A tryptophan in a loop, flanked in the binding site by two helices and a phenylalanine from a strand, is the landmark of this target, a Dicer dsRNA-binding fold domain-containing protein from durum wheat (Triticum turgidum subsp. durum). All structures and binding changes here come from computer prediction, not from experiments.

Target sequence: MTEVTNSSCFGDGDQSITNRKKLREALLRQCKELDLICHGAHWILPRYTVLPSVSDGMYHASVRLRCLDFDMSLTGGLRPTPYEAKCSAAANMILELHKKAEEQEE

Starting binder, 76 residues: SRRLSRRARIAIAGRHVIPQLPPDEARRARAALPHLRAGGPEGFRQARRRWGRDSDDEAAFRRYVQMIRDFFRRRQ

Modelled complex:
């Protein structure tokens, strides 16, 4: 009697893994998105500082945008690689820039 | 608080809007965005030209521009 292994591809696990991959891929694009915003705005590109967390294997980053109109730094979340930490910080900065752009409409 | 320039605001809004568009429209939106950032009647006219020369694309371009305008009006 042979063992059936197709159950390892069962949907619940596959859907959860796929969702995590999609979220990670979206996160990984955020540094480029912030660069594109800065380029279009004629700003200096963002400056990042990445530090390891105290114990295992995680990183956090801050990102600074400095232009004539403002100077702002934000910190991202803990991520497993330095690049992902940068992307987390970039994502937070993009959200803040959205907020600032909306607030100026008045 | 310090104010963002109009170019910066349009740059931010355009990058927010583009991922929401179908791939064909996203490509056209990326081509049009620099001209929308430049602004004015000439900027708008050049953005329309970069979107596509066929009249069939007029509604999609107008929708893209409206999405950018809506980004700024969320606080109302």
């Amino acid at each position: 009697m042979t063992e059936v292994t197709n159950s390892s591809c069962f949907g619940d696990g596959d859907q959860s893994i796929t969702n995590r991959k999609k979220l990670r891929e979206a996160l990984l694009r955020q540094c480029k998105e912030l660069d594109l915003i800065c380029h279009g705005a004629h700003w200096i590109l963002p400056r990042y500082t990445v530090l390891p967390s105290v114990s295992d294997g995680m990183y956090h980053a801050s990102v600074r945008l400095r232009c004539l109109d403002f100077d702002m730094s934000l910190t991202g979340g803990l991520r497993p690689t330095p690049y992902e930490a940068k992307c987390s910080a970039a994502a937070n900065m993009i959200l803040e820039l959205h907020k600032k752009a909306e607030e100026q409409e008045e | 608080s310090r104010r963002l320039s109009r170019r910066a605001r349009i740059a931010i809004a355009g990058r927010h809007v583009i991922p929401q568009l179908p791939p064909d429209e996203a490509r056209r939106a990326r081509a049009a965005l620099p001209h929308l950032r430049a602004g004015g009647p000439e900027g708008f006219r050049q953005a329309r030209r970069r979107w596509g020369r066929d009249s069939d694309d007029e509604a999609a371009f107008r929708r893209y521009v409206q999405m950018i305008r809506d980004f700024f009006r969320r606080r109302q």

The binder's opening loop lies against that tryptophan, Trp43, and its first helix runs across the site, with further contacts from its second and fourth helices. Each mutant is made from, and compared with, the best design so far, called the template.

Problem: Ala13, in the binder's first helix, has no steady contact with the target. Is the binder predicted to bind better with leucine in place of Ala13?

Solution: Yes, better. Leu13 reaches the target's Ala101, and the binder's His16 gains a hydrogen bond to the target's His98, though the binder's Arg7 and Arg15 lose some packing. The longer side chain probably covers nonpolar surface that alanine cannot reach. This mutant becomes the template.

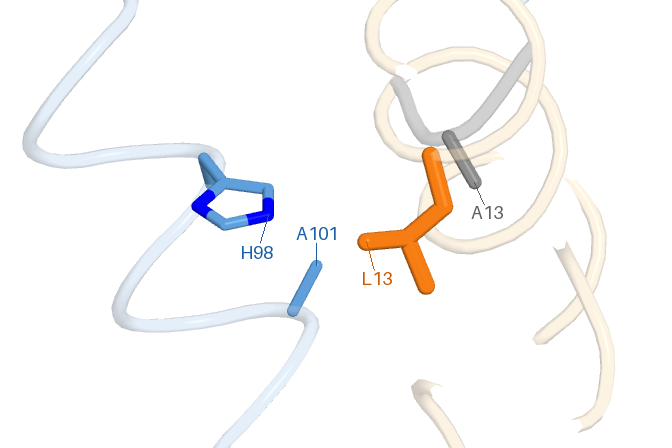
Leucine in place of Ala13 near the target's His98 and Ala101, with the old side chain gray, the new one orange and target residues blue. These views use one predicted model apiece and draw its polar contacts as dashes; the text follows the consensus of the predictions, so the two can differ.

Problem: The binder's Leu4 rests against the target's Trp43, Phe70, Lys100 and Ala101, with a backbone hydrogen bond to Gln104. Arg48 and Arg50, in the binder's third helix, make no regular contact. In which direction do phenylalanine in place of Leu4, tryptophan in place of Arg48 and glutamate in place of Arg50 push predicted binding?

Solution: Sharply downward. No reliable complex is predicted, and the blame cannot be divided among the three mutations.

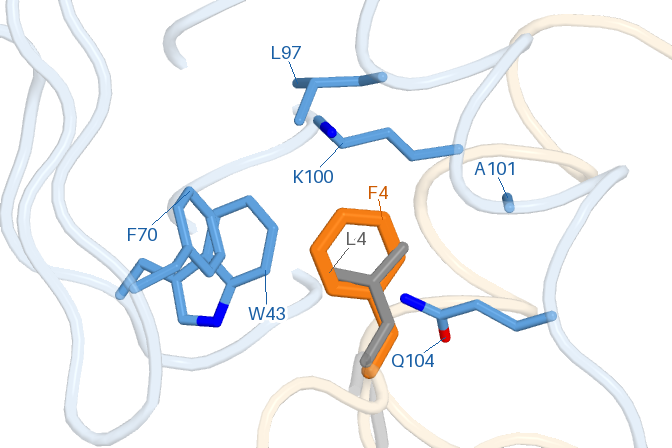
Phenylalanine in place of Leu4, with the target's Trp43, Phe70, Leu97, Lys100, Ala101 and Gln104.

Problem: Arg15, in the binder's first helix, lies against the target's Glu33 and Leu36 and forms a salt bridge with Glu33. Is predicted binding worse or better with asparagine in place of Arg15?

Solution: Much worse, and the binder's placement becomes uncertain. Asparagine is short and neutral, so it likely supplies neither the reach nor the charge to pair with Glu33.

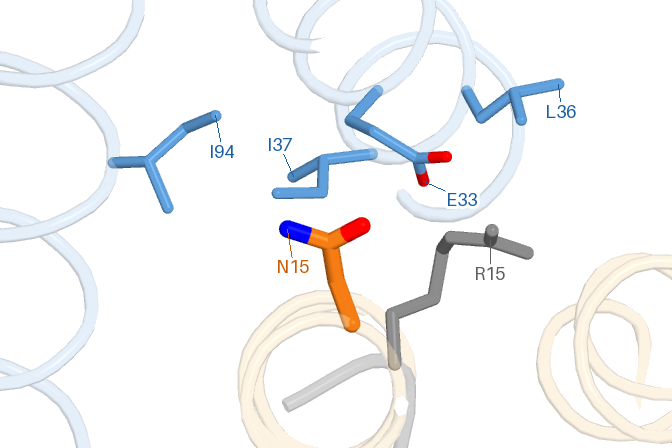
Asparagine in place of Arg15, with the target's Glu33, Leu36, Ile37 and Ile94.

Problem: The template still has Leu4 beside the target's Trp43 and Phe70. Judge the mutant with only phenylalanine in place of Leu4: does predicted binding drop?

Solution: Yes, it drops steeply. Phe4 keeps leucine's contacts and adds packing on the target's Leu97 and Gln104. The binder's Arg6 and Arg9 gain salt bridges to the target's Glu106, while its Arg3 and Arg9 lose packing on the target's Gln104 and Ala101, respectively. The ring may shift its neighbours in this template, but the contacts do not explain so large a fall.

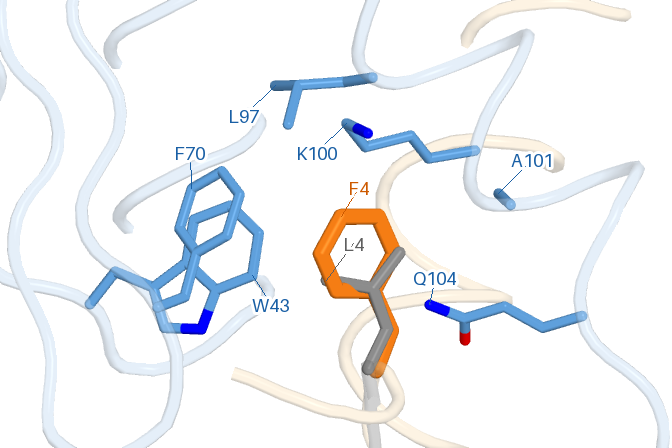
Phenylalanine in place of Leu4, among the target's Trp43, Phe70, Leu97, Lys100, Ala101 and Gln104.

Problem: The binder's Leu13 touches the target's Ala101, while its Pro19 (first helix) and Asp56 (fourth helix) have no steady partners. Is the binder predicted to bind better with alanine in place of Leu13, arginine in place of Pro19 and proline in place of Asp56?

Solution: No, about the same. Ala13 and Pro56 stay clear of the target, and Arg19 only grazes its Gln30 and Glu33. The binder's His16 loses its hydrogen bond, but its Arg9 gains a salt bridge to the target's Glu105, and its Arg15 and Phe71 add packing. Gains may offset losses. The template keeps Leu13.

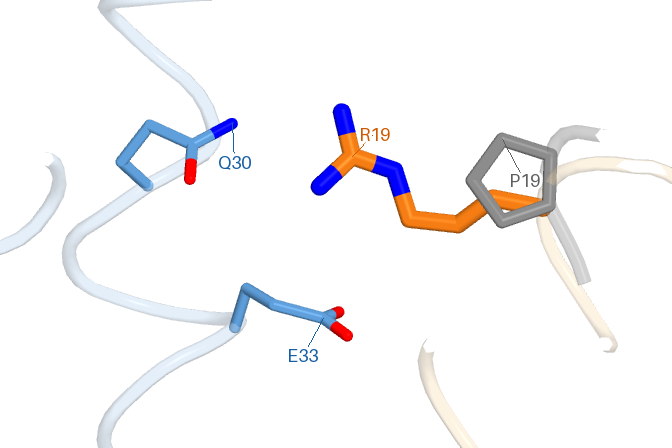
Arginine in place of Pro19, near the target's Gln30 and Glu33.

Problem: Ser55, in the binder's fourth helix, makes no lasting contact with the target. In which direction does arginine in place of Ser55 push predicted binding?

Solution: Nowhere; it stays put. Arg55 finds no partner either, which probably explains the result. A new hydrogen bond from the binder's Arg2 to the backbone of the target's Asp69 brings no evident benefit.

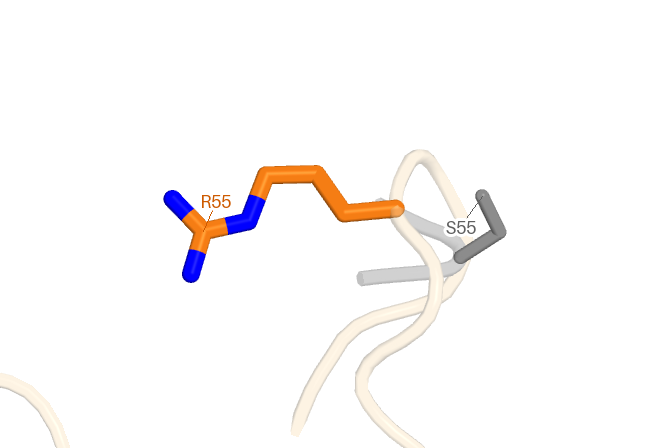
Arginine in place of Ser55, with no target residue near enough to draw.

Problem: Phe71, in the binder's fourth helix, leans on the target's Glu102. Is predicted binding worse or better with glutamine in place of Phe71?

Solution: Neither; it is essentially unchanged. Gln71 hydrogen bonds to the target's His98 instead, and the binder's Arg15 gains packing on the target's Ile37. This polar patch seems to accept a ring or an amide about equally. Phe71 stays in the template.

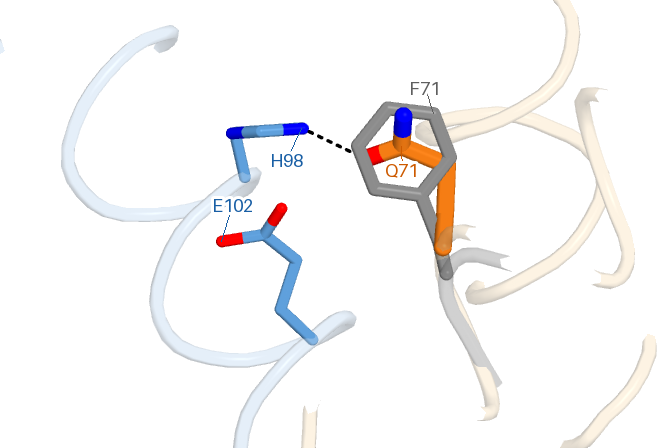
Glutamine in place of Phe71, with the target's His98 and Glu102.

Problem: The binder's Arg15 pairs with the target's Glu33 and also touches the nonpolar Leu36. Judge the mutant with valine in place of Arg15: does predicted binding drop?

Solution: Yes, it drops a long way, leaving no dependable binding arrangement. Valine could suit a leucine neighbour, but it is short and cannot form a salt bridge, the likely problem with asparagine too.

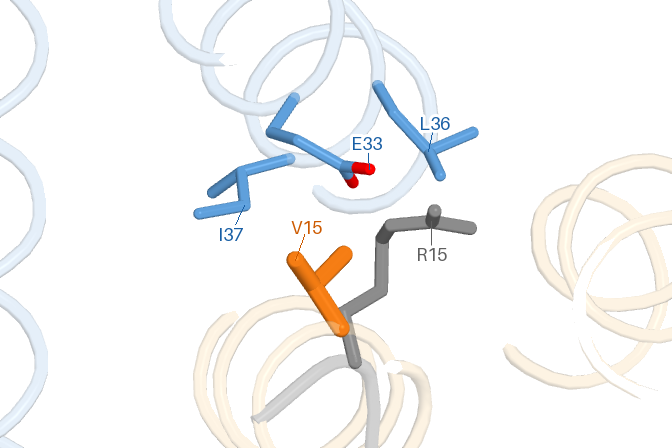
Valine in place of Arg15, with the target's Glu33, Leu36 and Ile37.

Problem: His16, in the binder's first helix, both packs against the target's His98 and hydrogen bonds to it. Is the binder predicted to bind better with isoleucine in place of His16?

Solution: No, far worse. Ile16 touches the target's Ile94 and His98, but its side chain cannot hydrogen bond. The binder's Ile12 also loses contact with His98, while its Arg15 picks up the target's Ile37. Nonpolar contact appears a poor substitute for a ring that can both pack and bond.

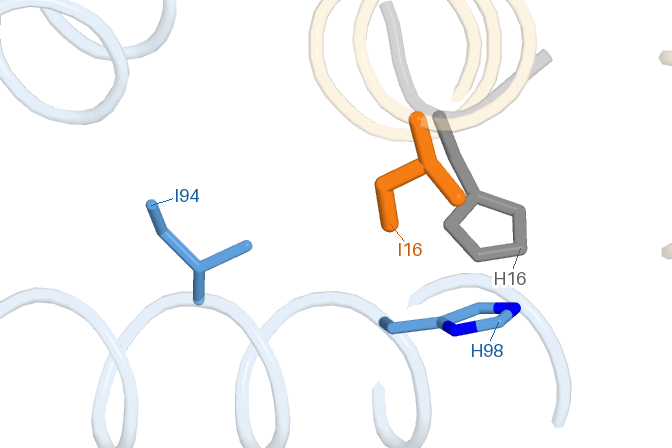
Isoleucine in place of His16, beside the target's Ile94 and His98.

Problem: Ile12, in the binder's first helix, nestles against the target's Leu97, His98 and Ala101. In which direction does asparagine in place of Ile12 push predicted binding?

Solution: Steeply downward, with no trustworthy complex. The patch is largely nonpolar, and burying an amide there probably costs its bonds to water while losing isoleucine's close fit.

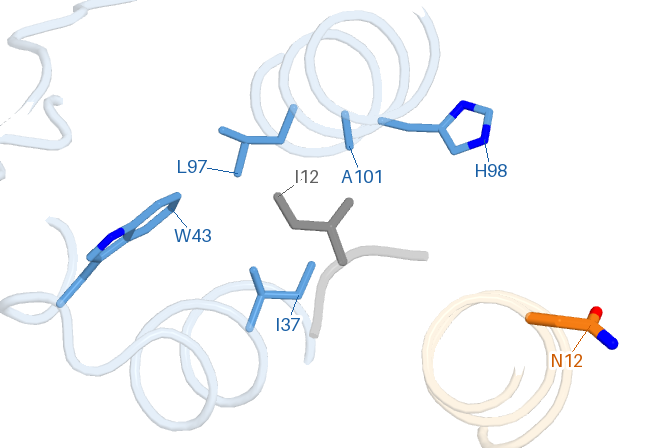
Asparagine in place of Ile12, laid onto the template's pose, with the target's Ile37, Trp43, Leu97, His98 and Ala101.

Problem: The binder's Arg15 offers a long side chain to the target's Leu36 and a charge to its Glu33. Is predicted binding worse or better with phenylalanine in place of Arg15?

Solution: Far worse, and the binder has no well-defined position. Phenylalanine is large but uncharged, which suggests that bulk alone cannot stand in for arginine.

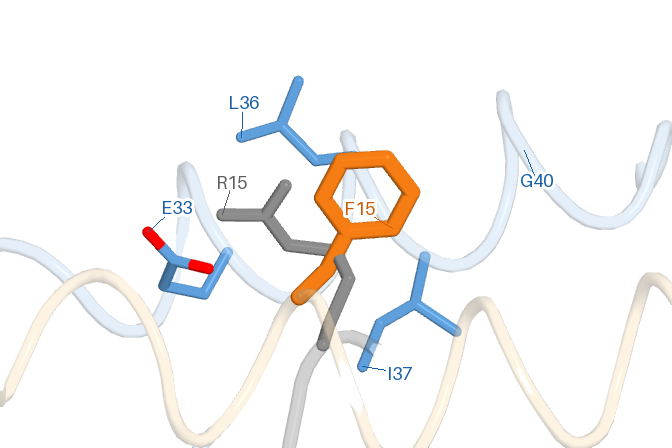
Phenylalanine in place of Arg15, with the target's Glu33, Leu36, Ile37 and Gly40.

Problem: The template retains Arg15 against the target's Glu33 and Leu36. Judge the mutant with isoleucine in place of Arg15: does predicted binding drop?

Solution: Yes, it drops heavily, again without a reliable complex. Asparagine, valine, phenylalanine and isoleucine differ in size and polarity, but all lack positive charge, so the lost salt bridge is the simplest shared explanation.

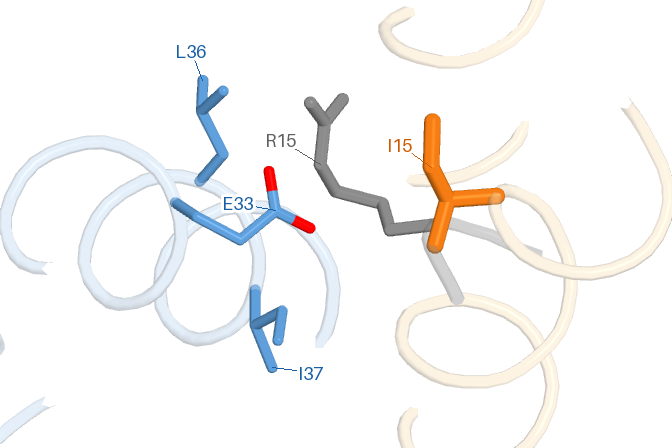
Isoleucine in place of Arg15, with the target's Glu33, Leu36 and Ile37.

Problem: Ser5, in the binder's opening loop, just brushes the target's Asp69. Its Arg9 lies against the target's Ala101 and Gln104 and hydrogen bonds to their backbone, and its His16 bonds to the target's His98. Is the binder predicted to bind better with histidine in place of Ser5 and serine in place of both Arg9 and His16?

Solution: No, much worse, and the way it docks is uncertain. Serine is probably too short to keep either residue's contacts, but no single mutation can be blamed.

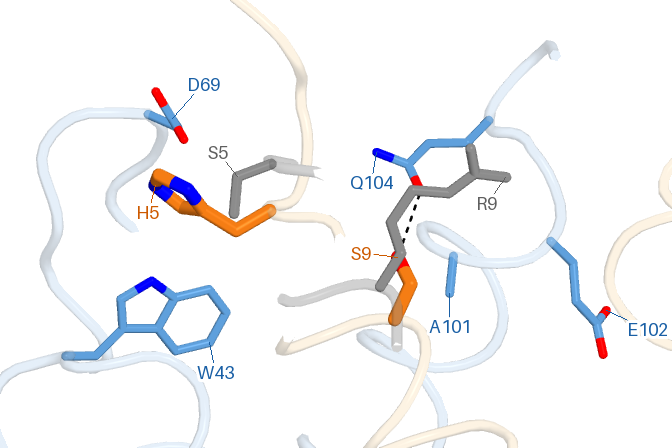
Serine in place of Arg9 and histidine in place of Ser5, with the target's Trp43, Asp69, Ala101, Glu102 and Gln104.

Problem: Met67, in the binder's fourth helix, has no regular partner on the target. In which direction does arginine in place of Met67 push predicted binding?

Solution: Nowhere much. Arg67 also stays off the target, so the added charge presumably has nothing to act on. The template is kept.

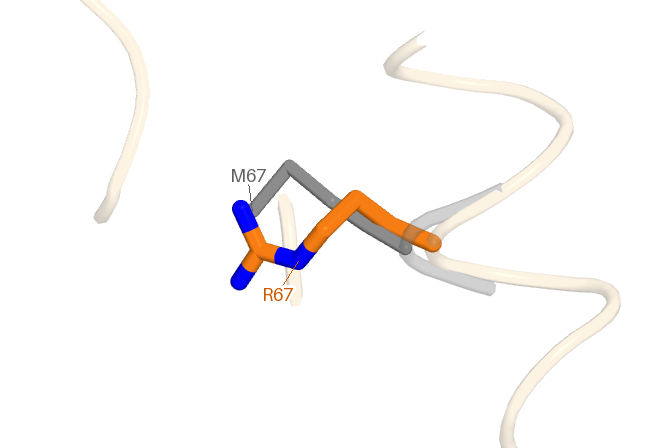
Arginine in place of Met67, with no target residue within drawing range.

Problem: Arg74, in the binder's closing loop, forms a salt bridge with the target's Glu102. Is predicted binding worse or better with alanine in place of Arg74?

Solution: Neither; it stays about level although Ala74 loses the contact. A salt bridge from a loop near the chain's end may be too mobile and exposed to water to contribute much. The template keeps Arg74.

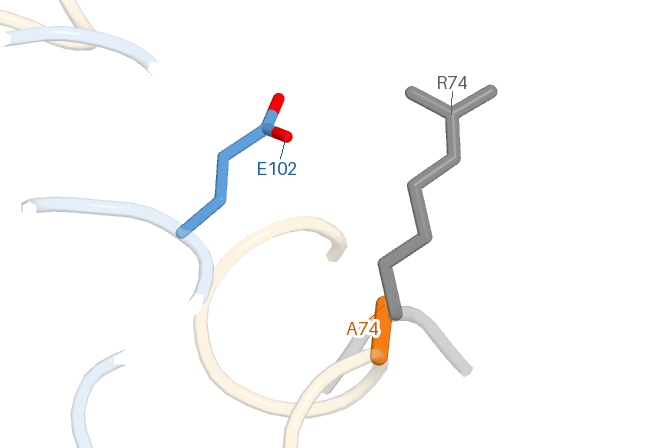
Alanine in place of Arg74, near the target's Glu102.

Problem: Arg9, in the binder's first helix, packs against the target's Ala101 and Gln104 and hydrogen bonds to their backbone. Judge the mutant with tyrosine in place of Arg9: does predicted binding drop?

Solution: Yes, it drops sharply, and no convincing complex emerges. Arginine's flexible chain can bring several hydrogen bond donors to the backbone oxygens where the target's helix ends. A rigid tyrosine, like the short serine earlier, probably cannot.

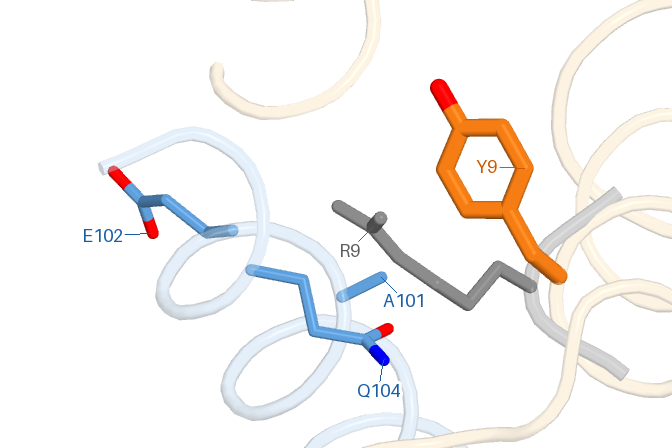
Tyrosine in place of Arg9, with the target's Ala101, Glu102 and Gln104.

Problem: Arg37, in the binder's second helix, rests on the target's Gly40 and hydrogen bonds to its backbone. Is the binder predicted to bind better with aspartate in place of Arg37?

Solution: No, far worse, with the binder's placement in doubt. Aspartate cannot donate that hydrogen bond and may be too short to rest on Gly40; this mutant does not show which loss matters.

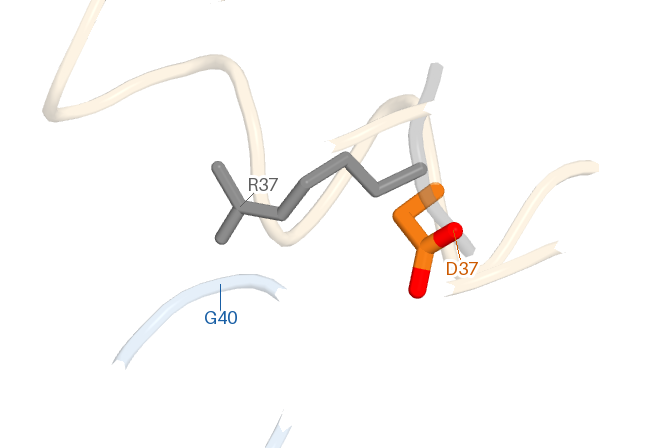
Aspartate in place of Arg37, near the target's Gly40.

Problem: The binder's Arg2 only skims the target's Asp69, its Leu4 sits by the target's Trp43 and Phe70, and its Arg37 bonds to the target's Gly40. In which direction do lysine in place of Arg2, phenylalanine in place of Leu4 and glutamate in place of Arg37 push predicted binding?

Solution: Upward, and this mutant becomes the template. Lys2 settles against the target's Asp69 and Phe70, and Phe4 adds the target's Leu97 to leucine's contacts. Glu37 still rests on Gly40 without the hydrogen bond, so reach may be what aspartate lacked. The binder's Ala8 gains the target's Ala41, while its Arg9 and Arg15 lose some packing. Phe4 alone fared badly, so its effect seems to depend on the accompanying mutations, and the credit belongs to the combination.

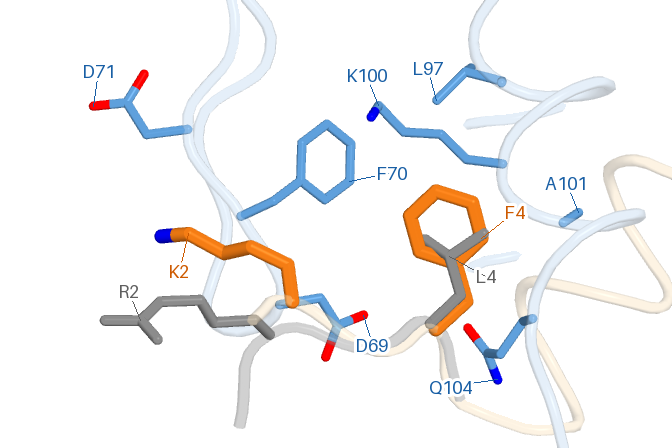
Phenylalanine in place of Leu4 and lysine in place of Arg2, with target residues including Asp69, Phe70, Leu97, Lys100, Ala101 and Gln104.

Problem: Ala31, in the binder's second helix, and Gln46 and Arg48, in its third, have no steady contact with the target. Is predicted binding worse or better with glutamate in place of Ala31, phenylalanine in place of Gln46 and tryptophan in place of Arg48?

Solution: Much worse, although none of the new residues engages the target. The binder's Phe4 gains packing on the target's Gln104, but its Ala8 leaves the target's Ala41 and its Arg9 loses its hydrogen bonds to the target's backbone. The mutations may act indirectly, by altering how the binder's helices sit together.

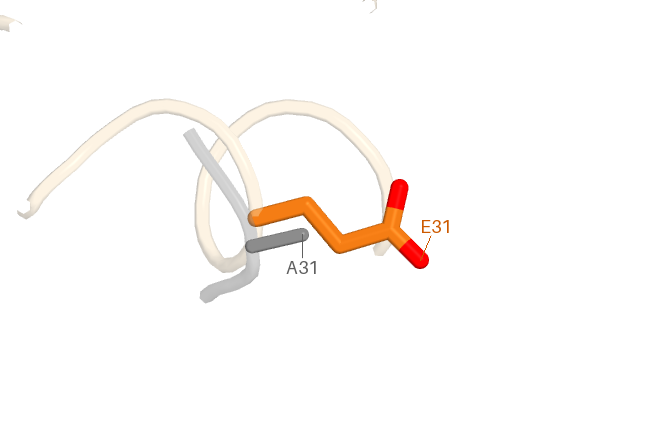
Glutamate in place of Ala31, with no target residue close enough to show.

The best design overall carries Lys2, Phe4, Leu13 and Glu37. Its interface is modelled with confidence, and it is predicted to bind far better than the starting binder.

Final sequence: SKRFSRRARIAILGRHVIPQLPPDEARRARAALPHLEAGGPEGFRQARRRWGRDSDDEAAFRRYVQMIRDFFRRRQ

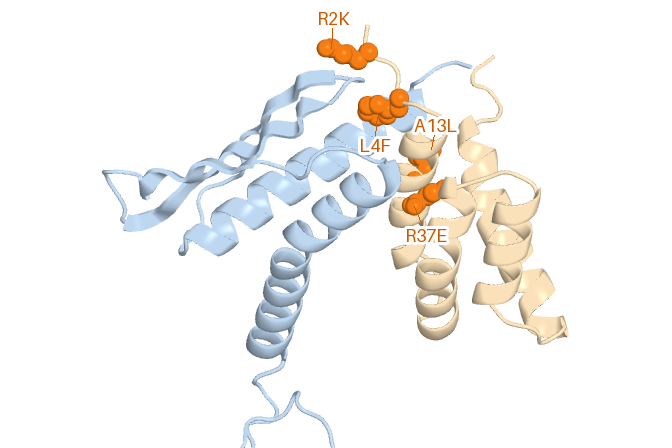
The whole final complex, with the target pale blue, the binder pale orange and the side chains that differ from the start as orange spheres.

For this target, the predictions favor a first helix with nonpolar contacts supported by specific polar ones. Binder position 12 wants a hydrophobic side chain such as isoleucine against the target's Leu97, His98 and Ala101, and leucine at 13 helpfully extends that patch. The helix does best with arginine at 15 for the target's Glu33, histidine at 16 for its His98, and arginine at 9 for the backbone of its Ala101 and Gln104. The binder's Arg7, Ala8 and Ala11 also line the site around the target's Gly40 to Trp43, but are untested.

Binder position 4 holds a hydrophobic residue against the target's Trp43 and Phe70, with phenylalanine favored only in the company of Lys2 and Glu37. Position 37 seems to need enough length to reach the target's Gly40. Binder positions 55, 67, 71 and 74 tolerate the substitutions tried, without gain. The predictions argue against removing the charge at 15, putting a polar residue at 12, swapping out Arg9 or His16, using aspartate at 37, and assuming that mutations away from the interface are harmless.